How do you hold on to a surface where carboxylates, arginines and aromatic rings lie side by side? Charged groups are costly to take out of water, while rings offer somewhere to pack, and a binder has to accommodate both. That was the problem at this largely helical site on a DUF7660 domain-containing protein from Actinomycetes.

Here was the target: MELEDRAGNVRTRQDLAELLGLLAQDCAQHGDEWENPTLERYLEAMAAWVASMASLYRNRGQEPPESPSWELCARMLLAARNYE

And here was the starting nanobody: QVQLQESGGGLVQAGGSLRLSCTASGRRLSRRAIGWFRQAPGKEREFVATVLWSGGSTDYADSVKGRFTISRDNAKNTVYLQMNSLKPEDTAVYYCAAAHRRDTRNIYAFYYWGQGTQVTVSS

This is the structural model for those sequences.
Amino acid sequence: MELEDRAGNVRTRQDLAELLGLLAQDCAQHGDEWENPTLERYLEAMAAWVASMASLYRNRGQEPPESPSWELCARMLLAARNYE
Amino acid sequence: QVQLQESGGGLVQAGGSLRLSCTASGRRLSRRAIGWFRQAPGKEREFVATVLWSGGSTDYADSVKGRFTISRDNAKNTVYLQMNSLKPEDTAVYYCAAAHRRDTRNIYAFYYWGQGTQVTVSS
Repeated sequence: MELEDRAGNVRTRQDLAELLGLLAQDCAQHGDEWENPTLERYLEAMAAWVASMASLYRNRGQEPPESPSWELCARMLLAARNYE
Repeated sequence: QVQLQESGGGLVQAGGSLRLSCTASGRRLSRRAIGWFRQAPGKEREFVATVLWSGGSTDYADSVKGRFTISRDNAKNTVYLQMNSLKPEDTAVYYCAAAHRRDTRNIYAFYYWGQGTQVTVSS
């Protein structure tokens, strides 16, 4: 199951903790496939994604979430791997 | 960034054909997957097809397999969607989108989007 598919099932803090563990493993094993595999680049990408989040949702035909959620946190963490 | 522009939409009778084009520009296109999604009024945007920019590997939604073909022309930085045997159910705005690599049909993996082109299939 792809990490993006798993993110859709993240509903609790325990689900997010599990996803973070999988994400750390993905970085260790497949980090050369990430656009942003270093801590600095990853955090910069996350900041950019959060700053652009409303338009990113609207650009794919969705309304941005009105409030934070565990799923939103999961989406942010996954996007930062490759968002520029 | 990646910029995407769709063209080729229009009105066509059921059973007919259209070819959509998506011209891409931007950094690291060779590391991208380019895909098509569509959205009918009142419905969520859904996956149609993808192609890897490098290598040409493709994937299709079940609802379009055998009728739609995605292809690319790297010299023109353009991806095509050939749509044959069109049905009224194919009526939608079609969007070109770009993701990093082709490992998913998941809309959340596509960060860059075109403006859309309308396809209307009449009976």

Every structure and binding change I describe was predicted by a computational model, and none was measured. Numbering runs sequentially along each chain, with no antibody scheme.

At the start, the binder's CDR1 arginines paired with target E35 and E84, and its framework R45 and W113 met target N59 and R60. CDR3 supplied the rest. Each variant was made from the best design so far, which I'll call the parent, and mutations always refer to the binder.

I'd call the first variant, N106T with Y108L in CDR3, a heavy loser for predicted binding. In the parent, N106 had rested on target E4 and hydrogen-bonded to D5, while Y108 lay against target Y57, R60 and R75. The variant could not be placed reliably, and I couldn't divide the blame between the mutations.

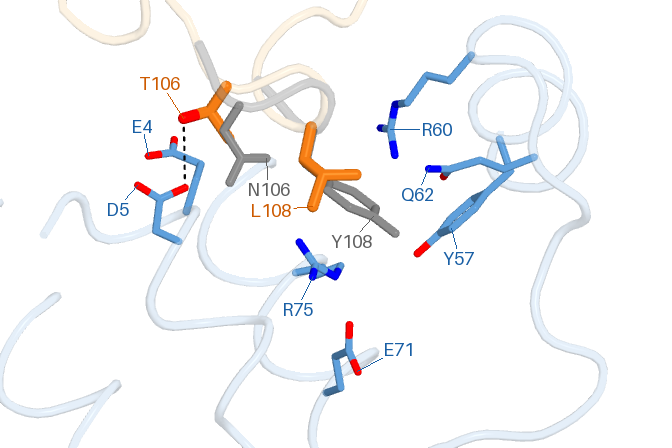
N106T and Y108L are shown near target E4, D5, Y57, R60 and R75, with old side chains gray, new ones orange and target residues blue. Here and below, any dashes link polar atoms that lie close in one sampled model; the discussion ignores those that don't recur across predictions.

Were D103M and Y108I adopted, the model said, the target would be held far more weakly. D103, in CDR3, had only grazed target E2, so I suspected the loss of the ring at 108, whose flat face a branched isoleucine cannot reproduce. No dependable structure emerged to check that.

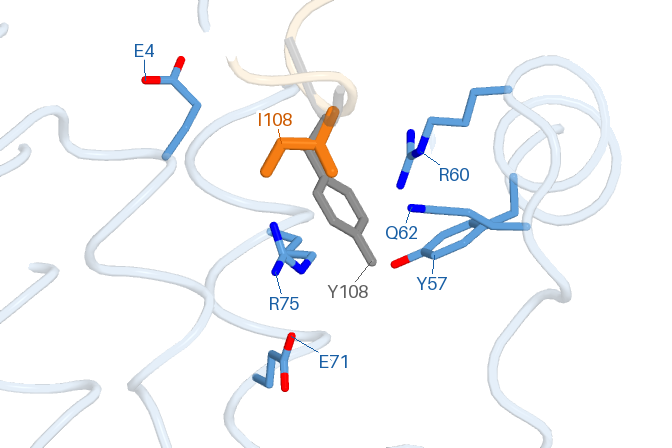
Y108I is shown among target Y57, R60 and R75.

The variant with R32Y in CDR1 and Y111F in CDR3 was a better predicted binder than the parent, and replaced it. Position 32 traded its salt bridge to target E84 for a hydrogen bond. F111 kept the packing on target A79, N82 and Y83, suggesting that the hydroxyl was dispensable. Binder T104 gained a hydrogen bond to target E2, while binder R28 and R31 let go of target E35. Neither mutation could claim the gain alone.

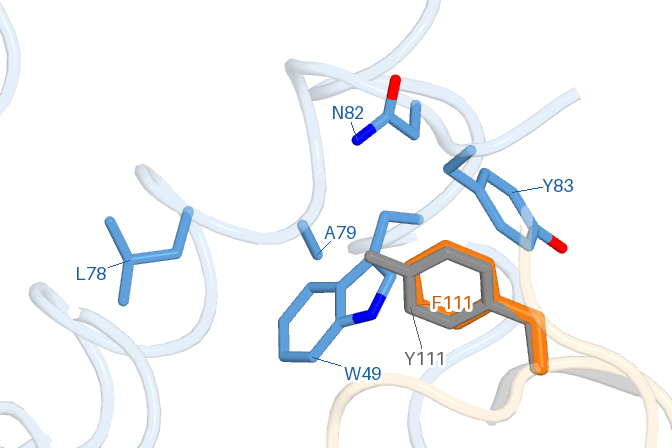
Y111F is shown beside target A79, N82 and Y83.

I'd judge R101Y with Y108D, both in CDR3, a major setback for modelled binding. Yet Y101 found target E33, where the arginine had lacked a steady partner, and D108 formed salt bridges with target R60 and R75. Packing on target Y57 disappeared, though, and perhaps charge pairing could not repay the loss of a ring and the cost of desolvating aspartate.

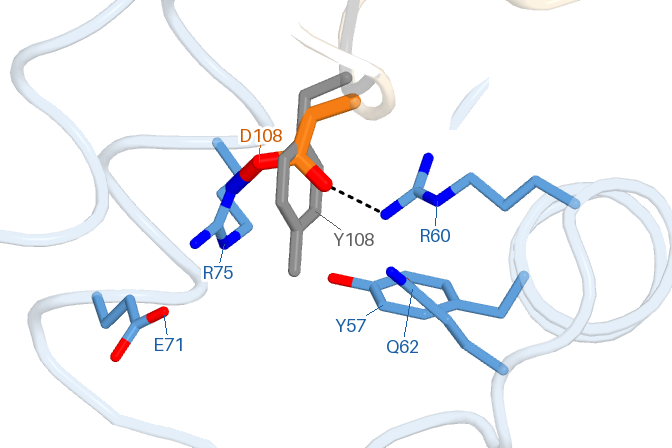
Y108D appears with target Y57, R60 and R75.

With R101N and Y108F, the target was expected to be held about as tightly, so the parent stayed. Position 101 had no lasting contact before or after, and phenylalanine lay against target Y57, R60 and R75 as tyrosine had. That suggested the ring mattered more than its hydroxyl here.

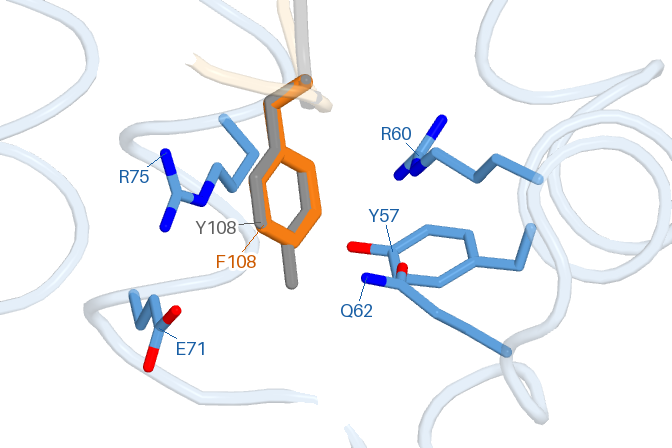
Y108F is drawn against target Y57, R60 and R75.

The variant carrying R102V and Y112R in CDR3 was computed to bind far worse than the parent. R102 had sat near the like charge of target R81, and Y112 had hydrogen-bonded to the backbone of target E84. Removing a repulsion and offering an acid an arginine sounded reasonable, but no trustworthy pose resulted, and the cause remained unclear.

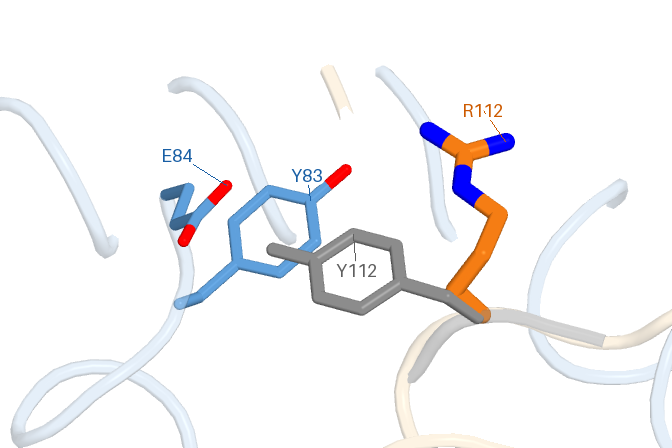
Y112R is laid onto the parent's pose beside target Y83 and E84.

I'd call Y108E with F111Y a big loser for predicted binding. The model could not settle on a complex. Tyrosine at 111 had already packed on target A79, N82 and Y83 in the starting design, so my suspicion fell on glutamate replacing the ring beside target Y57, R60 and R75.

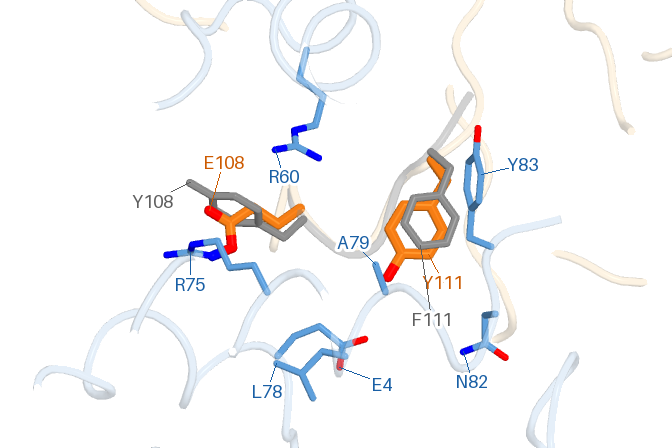
Y108E and F111Y are shown with target R60, R75, A79, N82 and Y83.

With A33L alone, in CDR1, the target was predicted to be held more tightly, and this became the parent. Neither alanine nor leucine steadily touched the target. Elsewhere, binder R31 regained its salt bridge to target E35 and binder Y108 reached target Q62, while binder Y112 lost its bond to the target backbone. The larger side chain may have helped indirectly, by adjusting how the loops sat.

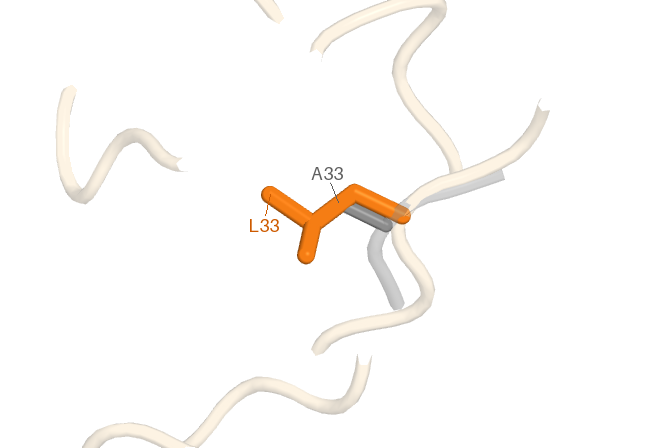
A33L is shown with no target residue close enough to draw.

The CDR3 variant R105L with Y108F was a worse binder than the parent in the model. The backbone hydrogen bond from 105 to target E2 vanished, as did the salt bridges from binder R101 to target E2 and E4. F108 kept its main packing but lost target Q62, to which tyrosine hydrogen-bonded in this parent. Either mutation could have been responsible.

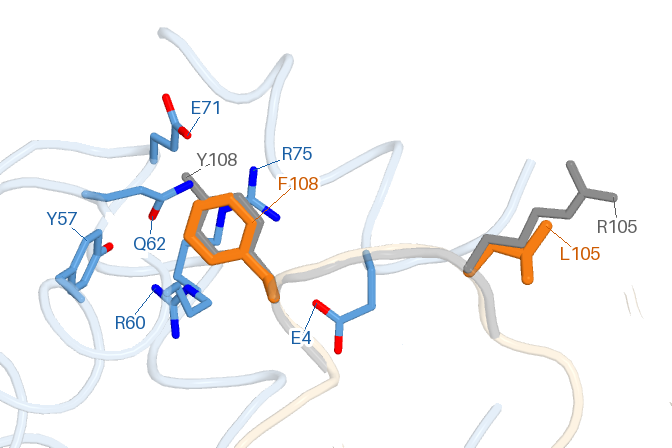
R105L and Y108F appear near target E4, Y57, R60, Q62 and R75.

I'd count A109N with Y112E, again in CDR3, as a severe loss for expected binding. N109 actually made more contact than alanine, packing on target E4 and hydrogen-bonding to E2. But position 112 lost its light touch on target E84, and binder H100 lost a backbone hydrogen bond to target N82. Repulsion between the new glutamate and target E84 was one possible cause.

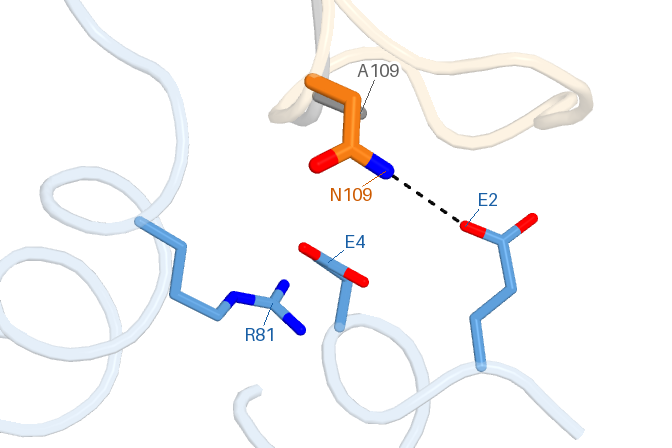
A109N is shown with target E2, E4 and R81.

Once D103A and F111M went in, the predicted hold on the target tightened, and both were carried forward. A103 just brushed target E2, and M111 kept target N82 and Y83 while leaving A79. Binder H100 and R101 gained bonds to target E33 at the expense of others. Removing a negative charge near an acidic patch may have helped, as may methionine's flexibility, but neither was tested alone.

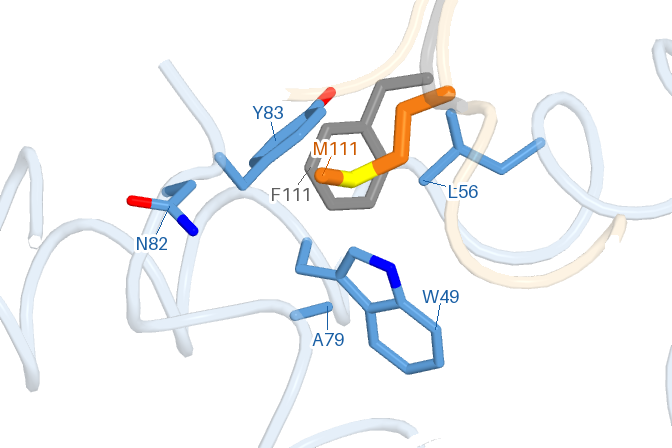
F111M is drawn among target W49, L56, A79, N82 and Y83.

The H100N and A103R variant, in CDR3, was about as good a predicted binder as the parent, which was retained. Histidine had packed on target E33 and N82 and bonded to the E33 backbone. Asparagine kept N82 and hydrogen-bonded to target E35 and E84 instead, apparently an even exchange. R103 hardly reached target E2, much like alanine.

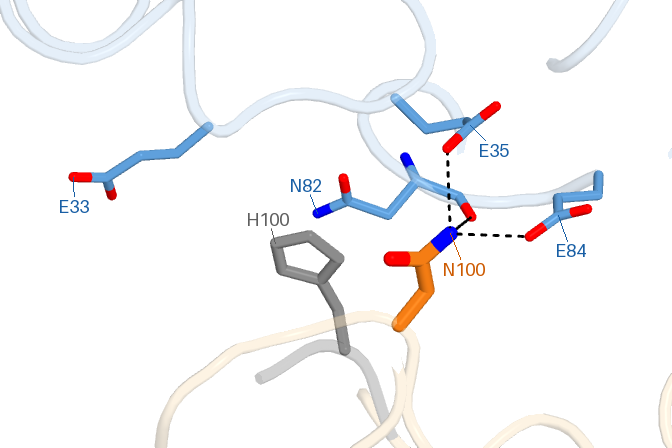
H100N appears beside target E33, E35, N82 and E84.

I'd call S30D in CDR1, together with Y112N, a winner for modelled binding, and it became the parent. Position 30 had no steady contact either way, and 112 gave up its faint contact with target Y83 and E84. Binder R102 took over from R101 in pairing with target E33, but the contacts did not really explain the gain.

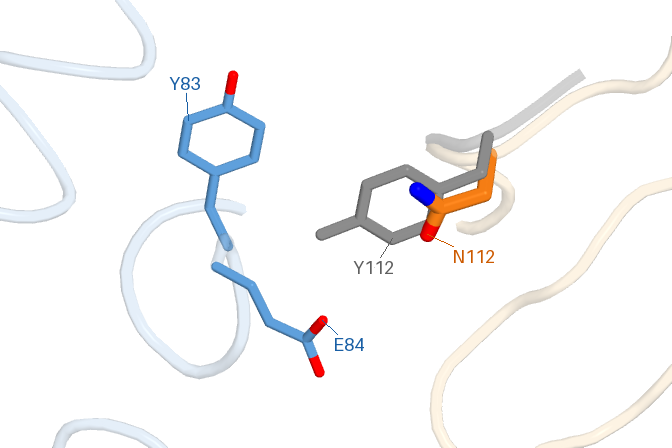
Y112N is shown near target Y83 and E84.

Had Y32W and Y108H been adopted, the computed grip on the target would have weakened. Tryptophan lost the hydrogen bond to target E84. Histidine packed on and hydrogen-bonded to target R60 and R75 but no longer met Y57, so the smaller ring may have shared the blame.

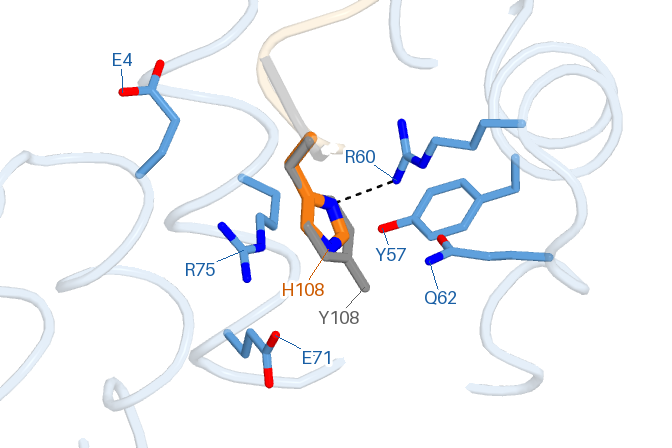
Y108H is drawn with target Y57, R60 and R75.

The variant with Y32N and N106H was predicted to bind worse than the parent. H106 preserved the contacts with target E4 and D5, although binder A109 slipped off E4. The short N32 no longer reached target E84, a plausible cost, though I couldn't separate the two effects.

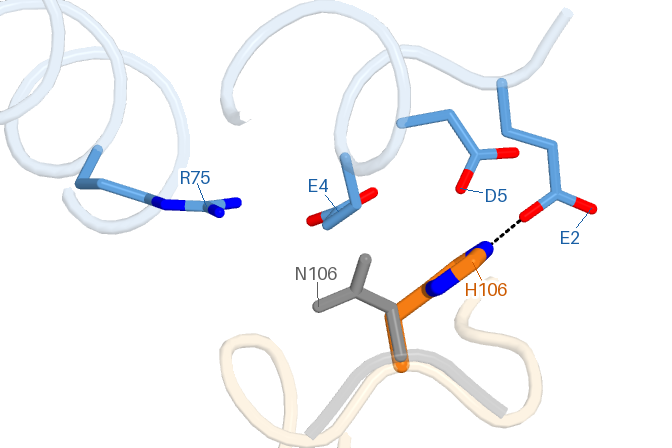
N106H is shown beside target E2, E4 and D5.

I'd rate N106A, on its own, a large loss for predicted binding. Asparagine had packed on target E4 and hydrogen-bonded to D5, whereas alanine scarcely touched either. Binder M111 also lost a contact with target A79. This time the effect belonged to one position, and I inferred that a hydrogen-bond donor at this acidic spot was valuable.

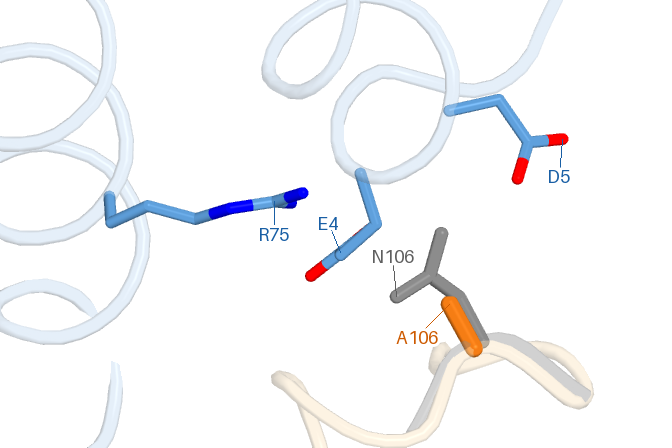
N106A appears with target E4, D5 and R75.

With R102Y and I107A in CDR3, the target was expected to be held much more weakly. In this parent, R102 formed salt bridges with target D26 and E33 and leaned on H30, while I107 rested against target R60. The variant removed both a charge and nonpolar bulk, and gave no reliable complex to show which mattered.

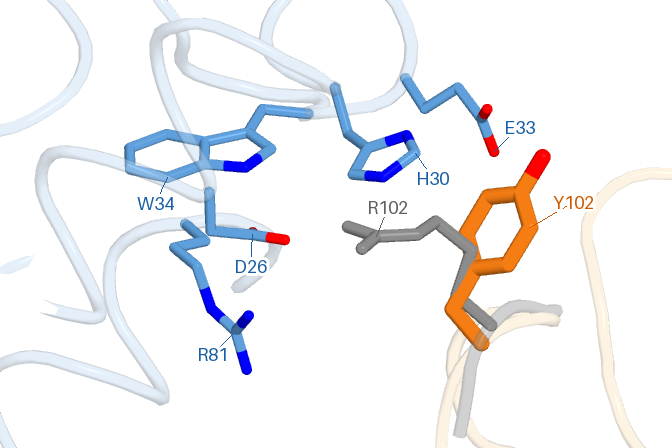
R102Y is laid onto the parent's pose near target D26, H30, E33 and R81.

The H100E variant was a far worse binder than the parent, by the model's estimate. Histidine had fitted against target E33 and N82 and bonded to the E33 backbone. No convincing pose remained, but a glutamate anion could not have donated that bond, and was probably repelled by the neighboring acids.

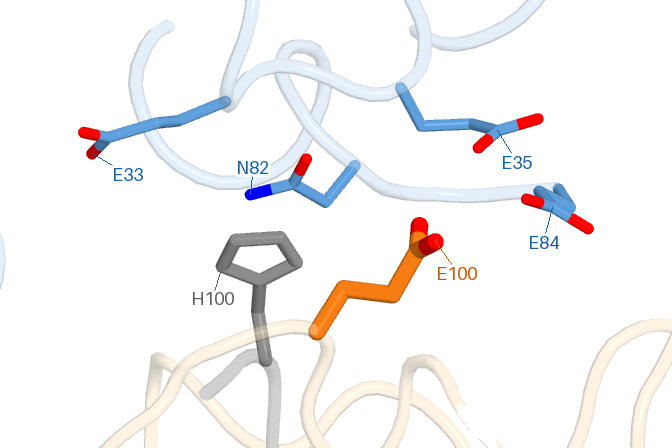
H100E is shown among target E33, E35, N82 and E84.

I'd call N106L with I107V a loser for predicted binding, by a wide margin. Leucine's side chain could not hydrogen-bond to target D5, and valine shortened the group resting on target R60. The pose was too uncertain to read, though the result agreed with a need for polarity at 106.

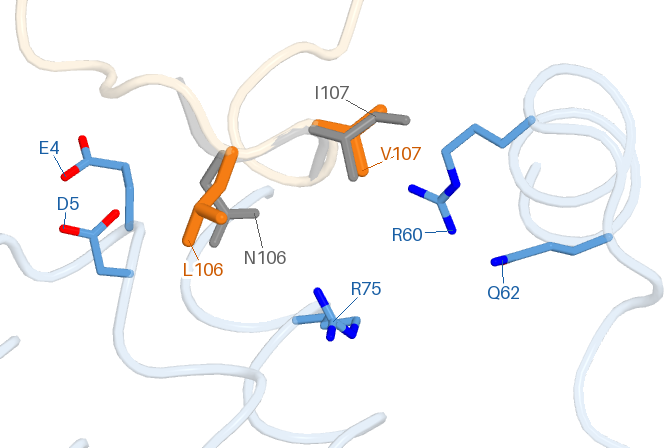
N106L and I107V are drawn near target E4, D5 and R60.

The best design therefore carried S30D, R32Y, A33L, D103A, Y111M and Y112N. It had a confidently modelled interface and was predicted to bind far better than the start.

Its sequence was: QVQLQESGGGLVQAGGSLRLSCTASGRRLDRYLIGWFRQAPGKEREFVATVLWSGGSTDYADSVKGRFTISRDNAKNTVYLQMNSLKPEDTAVYYCAAAHRRATRNIYAFMNWGQGTQVTVSS

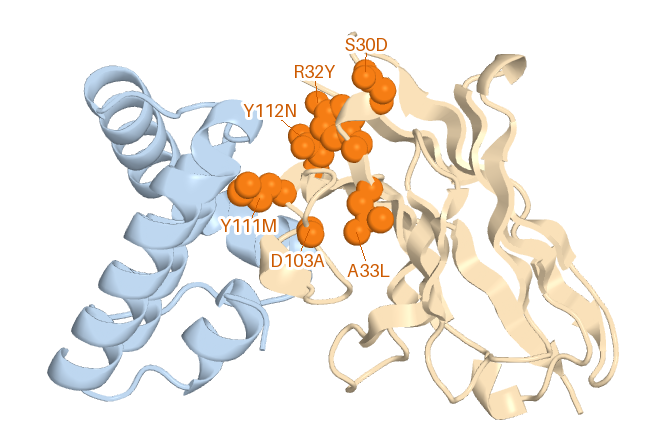
The whole final complex is shown with the target pale blue, the binder pale orange and side chains that differ from the start as orange spheres.

So what did this target want? The predictions favored a six-membered aromatic ring at binder 108, against target Y57, R60 and R75, and asparagine at 106, bonding to target D5. They favored a hydrogen-bond donor at 100, histidine or asparagine. With less certainty, since these mutations came in pairs, they favored tyrosine at 32 reaching target E84, and methionine or phenylalanine at 111 beside target Y83. Leucine at 33 helped without steady contact.

Around those positions, the best design kept binder R31 and R102 facing target acids, and binder I107 on target R60, alongside the untested framework R45 and W113. The things to avoid, by these predictions, were aliphatic or acidic residues at 108, nonpolar ones at 106, glutamate at 100 and, more tentatively, either charge at 112.